The target is 8-oxo-dGTP diphosphatase 1 from Hyphomicrobiales.

Target sequence: MTRSPIAAAGGILTRSGPQPLIALVQRRRDDVWVLPKGKLEAGEQPIEAAVREVKEETGHDVAVHEFLGVISYQSFGTPKIARFWRMTPIGSAVQPPTPDIRDVTWLPLPRAIETLTQLHEKLFLESVAAQVTAAVGWPRRLFASAATDAGSMLSSRRSA

Starting nanobody, numbered sequentially rather than by an antibody scheme: QVQLQESGGGLVQPGGSLRLSCAASGSISNVFMIGWYRQAPGKQREPVAISYSDGSTSYAEPVKGRFTISRDNAQNKVYLQMNSLKPEDTAVYYCWLLRPGEETPSWGQGTQVTVSS

Predicted complex (target, then binder):
Amino acid sequence: MTRSPIAAAGGILTRSGPQPLIALVQRRRDDVWVLPKGKLEAGEQPIEAAVREVKEETGHDVAVHEFLGVISYQSFGTPKIARFWRMTPIGSAVQPPTPDIRDVTWLPLPRAIETLTQLHEKLFLESVAAQVTAAVGWPRRLFASAATDAGSMLSSRRSA
Amino acid sequence: QVQLQESGGGLVQPGGSLRLSCAASGSISNVFMIGWYRQAPGKQREPVAISYSDGSTSYAEPVKGRFTISRDNAQNKVYLQMNSLKPEDTAVYYCWLLRPGEETPSWGQGTQVTVSS
Repeated sequence: MTRSPIAAAGGILTRSGPQPLIALVQRRRDDVWVLPKGKLEAGEQPIEAAVREVKEETGHDVAVHEFLGVISYQSFGTPKIARFWRMTPIGSAVQPPTPDIRDVTWLPLPRAIETLTQLHEKLFLESVAAQVTAAVGWPRRLFASAATDAGSMLSSRRSA
Repeated sequence: QVQLQESGGGLVQPGGSLRLSCAASGSISNVFMIGWYRQAPGKQREPVAISYSDGSTSYAEPVKGRFTISRDNAQNKVYLQMNSLKPEDTAVYYCWLLRPGEETPSWGQGTQVTVSS
């Protein structure tokens, strides 16, 4: 019997400040630290699920920014695909996390990568780290063509 | 993608009011989220107000009780009513929206709001 992959969605929830902080959530059932995400509900688009799951798991309403990418992984023997957007909270938490979440923490990006329990999430967050860091100044412009990445090698010593 | 154009910015005294308008080049009746961001000089961009598809709204703490988001789906416009303005509200204000089938929000070009004596 072929297992169909489960669609999930979530957010890289960043808080502005001198350095951006990333929200991680701790699952109550096994105490692992993960990115906020969950399964799509019937009729739900991935971005809808991402916003809902981030609110359920962190307590924040959010504004949505760019799409960051996809993780493909296994959960309890079932393949899953999770899509992630960069998000920012709007206001303070408006509700507690759902009961299956033990804790929510906010960490600088390197510490968030270290703290994530699962390798596939560590690798994903590493792969988008530069993108997340650069986007702190959003909206830069509507141009994605500010590709001074060669120039930003020197600038990244100032901005990274 | 829908094109968005903000208007209604300007110079206003502290305690005053402004109403920002955002005109969309297409229908906004099917959007998930539509709202306003701002960026003050020397600060990071921040969300200000969001209207969700279920009719609910969310506001950043510094503007709660002073700002009201609303929309007119028939005219494809969204508004930000800003009352009791303070100097710290000085910023460029951007509107944005996200449709269910889109992965990336559509953004406006921004309108300047300056609160100064």

All structures and outcomes here are computed predictions, untested by experiment.

Trial 1 changes the binder's M to F at position 33 and I to L at position 50. Honestly, the mutant looks like a step backward in predicted binding. In the starting design, our template, M33 in CDR1 rests against target V64, and I50 in CDR2 against target A63 and I90. The variant cannot be placed reliably. Both edits keep a hydrophobic side chain, so I suspect shape is the trouble.

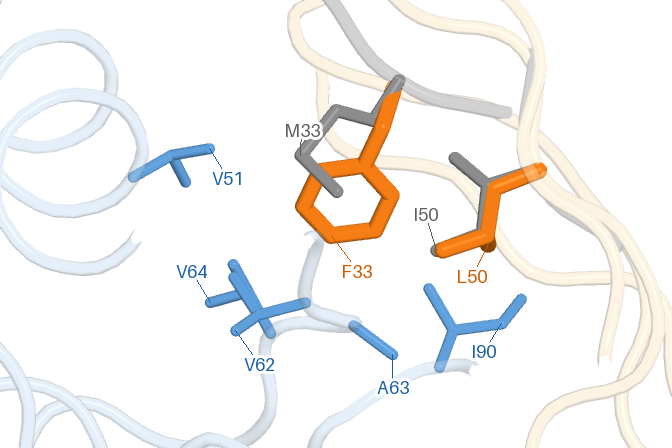
M to F at 33 and I to L at 50, overlaid on the template pose near target A63, V64 and I90, with old side chains gray, new ones orange and target residues blue. The close-ups each come from a single predicted structure, whose polar contacts are dashed; the description keeps to bonds found in a majority of the models.

Trial 2 makes M to Y at position 33 and E to W at position 103. Applied to the template, the pair is predicted to disfavor binding. E103 in CDR3 lies against target F67 and W85, with a backbone hydrogen bond to W85 and a salt bridge to target R83. No dependable pose emerges. Tryptophan cannot keep that salt bridge, though another ring at 33 could equally be responsible.

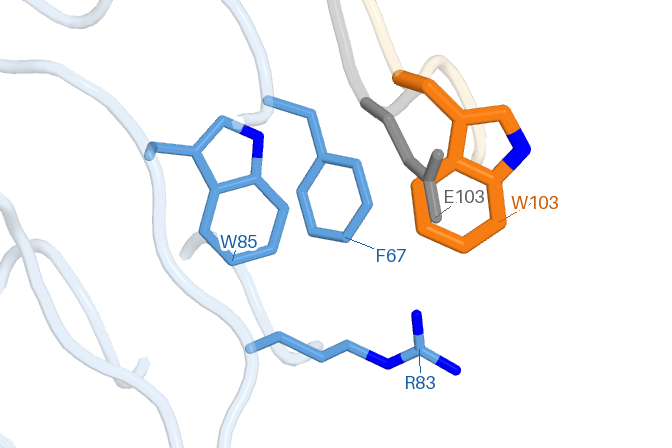
E to W at 103, overlaid on the template pose near target F67, R83 and W85.

Trial 3 makes F to L at position 32 and P to L at position 105. Predicted target engagement is reduced relative to the template. Binder F32 normally leans on the target helix at I47 and E48, and binder P105 on target H65. The new placement is uncertain; losing proline might loosen CDR3, but the edits cannot be separated.

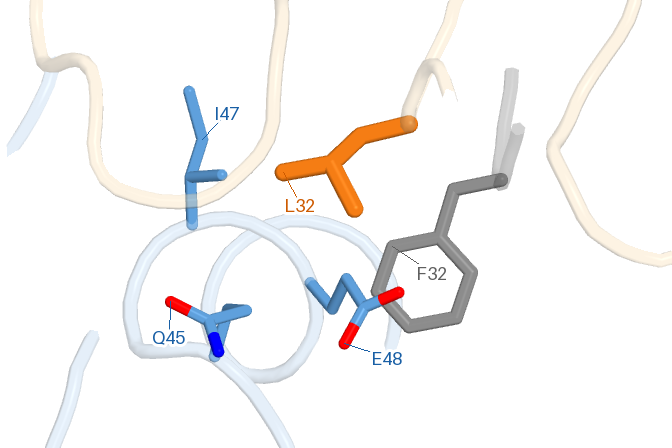
F to L at 32, with target Q45, I47 and E48.

Trial 4 makes Y to D at position 59, L to M at position 98 and P to D at position 100. With these present, the binder's hold is expected to loosen. L98 contacts target I47 and V64, while Y59 only grazes target I90, and P100 target Q45 and I47. The variant finds no convincing pose, perhaps because it brings negative charge toward a surface already carrying E48 and D61.

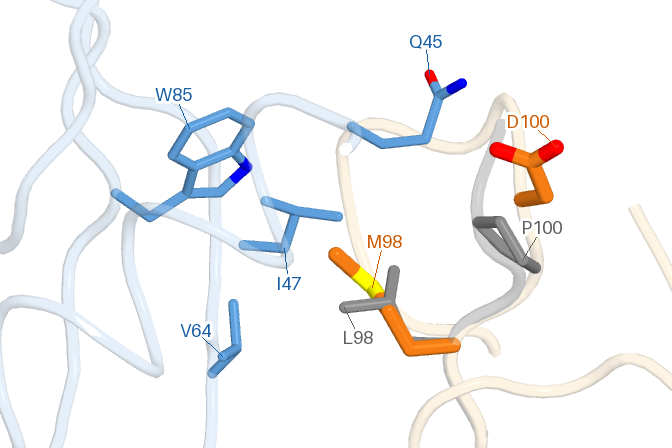
P to D at 100 and L to M at 98, overlaid on the template pose near target Q45, I47 and V64.

Trial 5 makes I to W at position 50, Y to K at position 52 and E to I at position 103. In sum, a predicted setback. Y52 only skims target D61, V62 and I90, but the other edits put a large ring where isoleucine meets target A63 and I90, and remove the charge paired with target R83. Either might explain why the binder has no settled position.

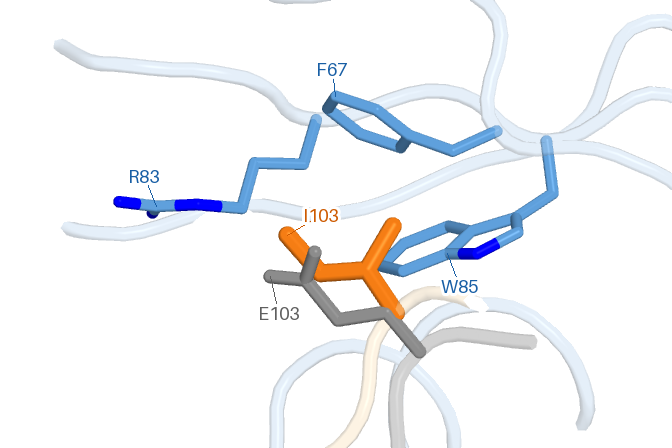
E to I at 103, with target F67, R83 and W85.

Trial 6 makes M to Q at position 33, Y to R at position 52 and T to N at position 104. Honestly, this mutant looks like a large improvement in predicted binding, and it becomes the template. Where methionine simply touched target V64, Q33 hydrogen-bonds to the backbone of target V62 and V64. R52 replaces a glancing contact with a salt bridge to target D61. N104 hydrogen-bonds to the backbone of target F67, where threonine had no steady partner.

The pose shifts, bringing binder W96 against target V64 and costing binder E103 its packing against target W85. My reading is that this target strand and the adjoining loops offer exposed polar groups, which amides and arginine can satisfy, although no single edit can take the credit.

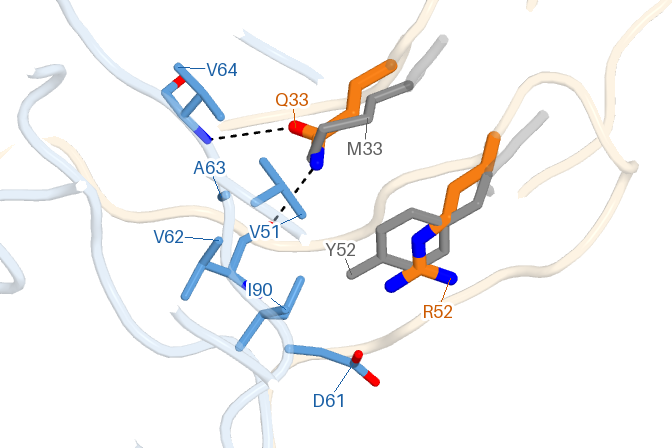
M to Q at 33 and Y to R at 52, with target D61, V62 and V64.

Trial 7 makes F to Y at position 32, L to V at position 98 and P to N at position 100. Applied to the template, these disfavor modelled binding. Y32 keeps target E48 and V51 but loses I47, V98 keeps target I47 but loses V64, and N100 only brushes target E48. Binder Y37 also loses a hydrogen bond to the target V64 backbone. New contacts from binder Q44 and W96 apparently do not compensate.

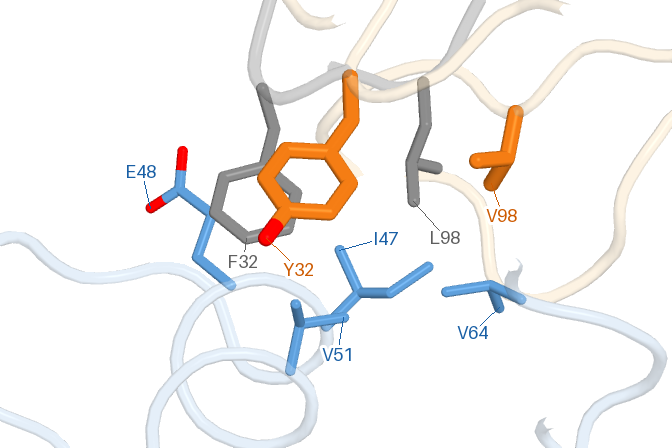
F to Y at 32 and L to V at 98, with target I47, E48, V51 and V64.

Trial 8 makes F to L at position 32 and R to Y at position 99. Predicted engagement improves, and both edits join the template. L32 keeps target I47 and E48 while giving up V51, and binder P100 now settles against target E48. Neither residue at 99 has a steady partner, so the contacts explain little. Still, leucine at 32 is evidently tolerable here, which casts suspicion on the proline edit in trial 3.

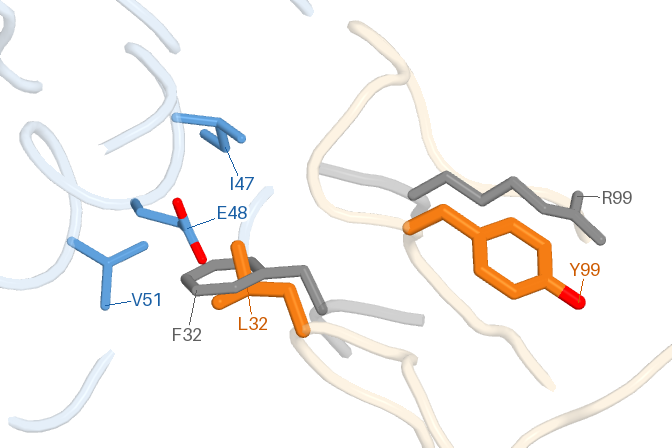
F to L at 32 and R to Y at 99, with target I47, E48 and V51.

Trial 9 makes N to F at position 104. With this edit present, the hold is expected to loosen sharply. Phenylalanine's side chain cannot hydrogen-bond to the target F67 backbone as asparagine's does, and no reliable pose remains. Since the original threonine allowed docking without that bond, the ring's bulk probably matters too.

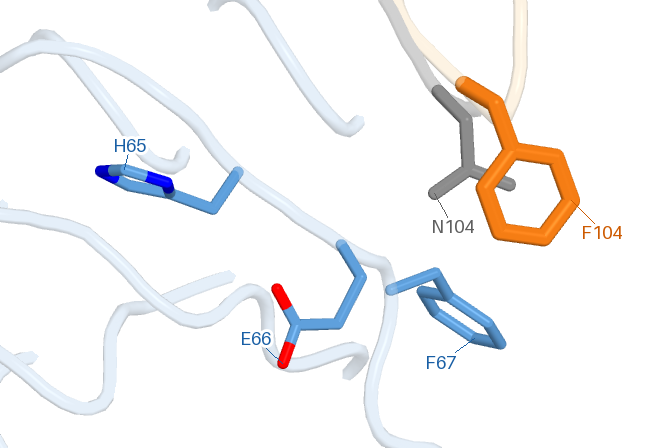
N to F at 104, overlaid on the template pose near target H65, E66 and F67.

Trial 10 makes I to K at position 50 and W to A at position 96. The predicted verdict is a major setback. I50 sits against target I90, and W96 lightly touches target A63 and V64; the variant has no trustworthy placement. Lysine puts a charge beside a hydrophobic patch, and removing the tryptophan ring may leave a cavity.

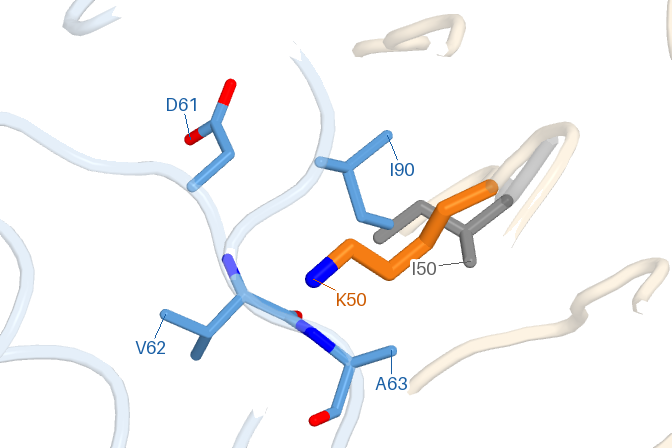
I to K at 50, overlaid on the template pose near target D61, A63 and I90.

Trial 11 makes L to Y at position 98 and P to Q at position 105. Frankly, the prediction looks like a long step backward. Y98 trades target I47 for H65, keeps V64 and hydrogen-bonds to W85, while Q105 stays on target H65 and adds a hydrogen bond. But the pose moves: binder L32 and P100 come off target E48, and binder P47 off target A63. The added bonds seem not to repay that lost packing.

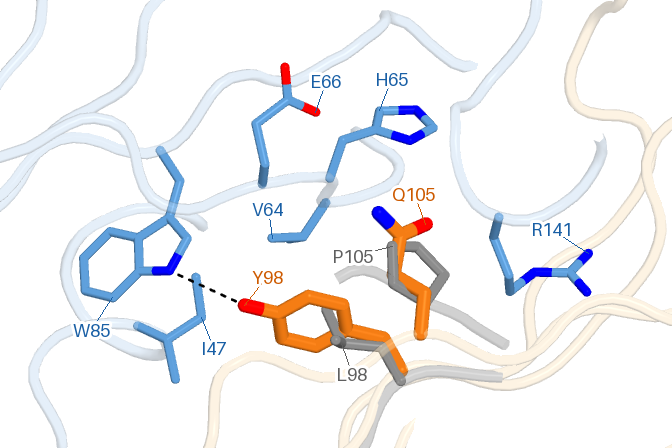
L to Y at 98 and P to Q at 105 near target I47, H65 and W85, with the template overlaid on the new pose.

Trial 12 makes L to V at position 32. Applied to the template, it favors predicted binding and is kept. Valine only grazes target I47 and E48, where leucine sat snugly, while binder I50 regains target A63. Perhaps a smaller side chain beside the helix lets the binder sit better on the strand.

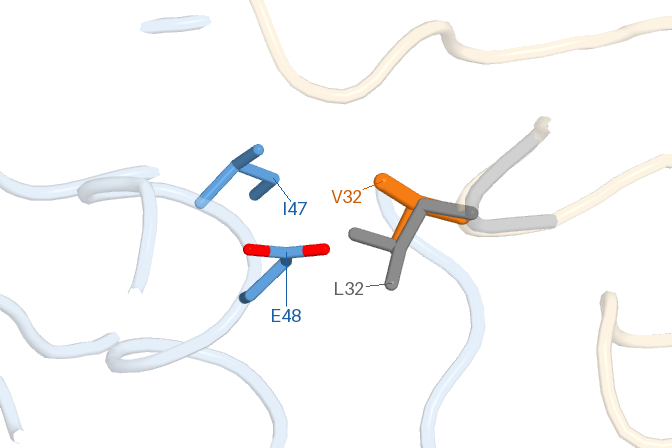
L to V at 32 near target I47 and E48, with the previous template overlaid on the new pose.

Trial 13 makes S to T at position 58 and Y to W at position 99. Computed engagement falls far below the template's. S58 in CDR2 hydrogen-bonds to target D61 and lies against I90, whereas Y99 hardly reaches target I47. Threonine keeps the hydroxyl, so crowding by its methyl, or by the larger ring at 99, is plausible, but without a credible pose I cannot tell.

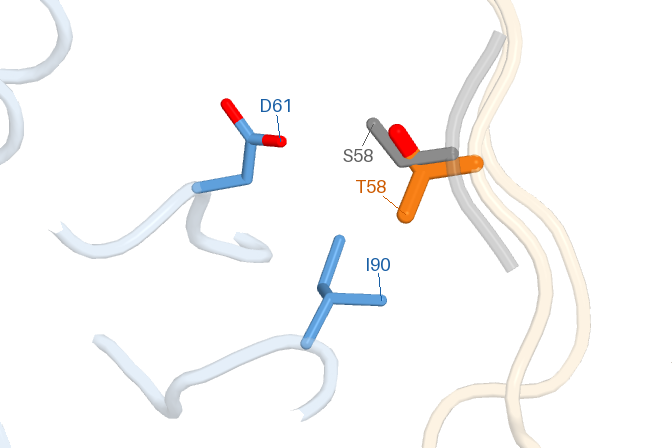
S to T at 58, with target D61 and I90.

Trial 14 makes P to Q at position 100. With glutamine there, the hold is predicted to weaken greatly. Proline's packing against target Q45 and E48 gives way to a hydrogen bond to E48, and binder Q44 gains one to the target G17 backbone. Proline's close fit, or its stiffening of CDR3, is probably worth more than those bonds.

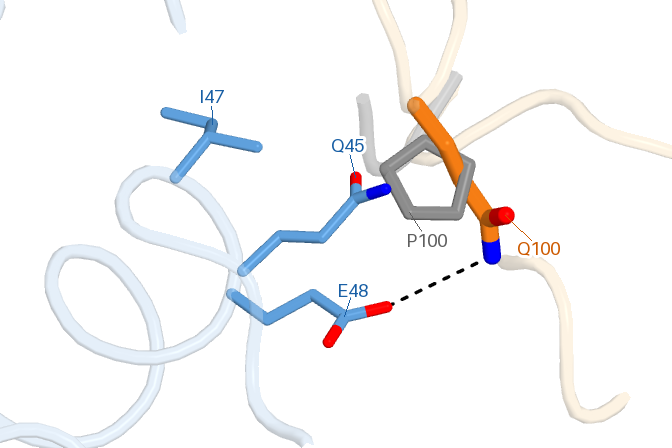
P to Q at 100, with target Q45, I47 and E48.

Trial 15 makes L to V at position 98 and E to D at position 102. In sum, a predicted improvement, and both are kept. V98 retains target I47 and releases V64, while D102 skims target I47, as glutamate did, and now W85. The pose shifts, bringing binder P47 onto target T88 and binder W96 onto target A63, which may explain the gain. The same valine appeared in the unsuccessful trial 7, so I would not credit it alone.

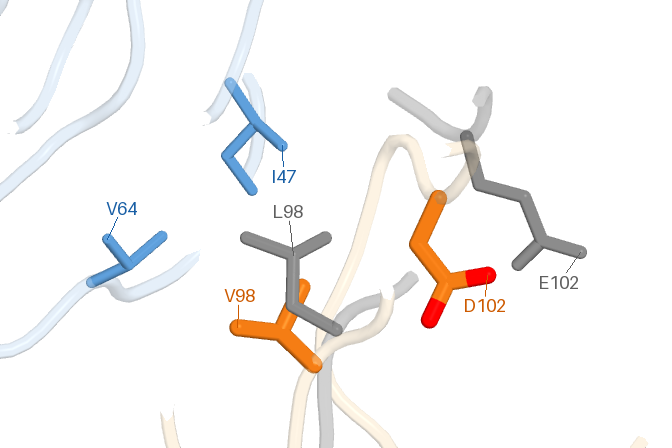
L to V at 98 and E to D at 102, with target I47 and V64.

This last template is the best design overall, predicted to bind far better than the start: QVQLQESGGGLVQPGGSLRLSCAASGSISNVVQIGWYRQAPGKQREPVAISRSDGSTSYAEPVKGRFTISRDNAQNKVYLQMNSLKPEDTAVYYCWLVYPGDENPSWGQGTQVTVSS

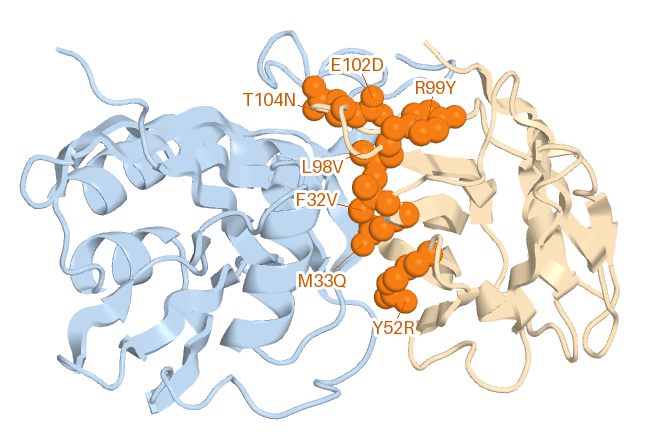
The final complex, with the target pale blue, the binder pale orange and side chains that differ from the start as orange spheres.

The predictions favor a binder that meets the target's D61 to F67 stretch with well-placed polar groups: amides at binder 33 and 104 for the backbone, and arginine at 52 with serine at 58 for target D61. Packing surrounds them, with binder Y37, P47 and W96 on target A63, binder Y37 and P105 on target H65, binder I50 on target I90, and binder E103 on target F67. Beside the target helix at I47 and E48, they favor compact hydrophobic residues on the binder: valine at 32, proline at 100 and, less certainly, valine at 98.

The clearest things to avoid are phenylalanine at binder 104 and glutamine in place of P100. Rings at 33 and replacements of binder I50, E103 or P105 also fare poorly, though they appear only alongside other edits. An extra hydrogen bond does not by itself improve predicted binding when it costs the packing beside the helix.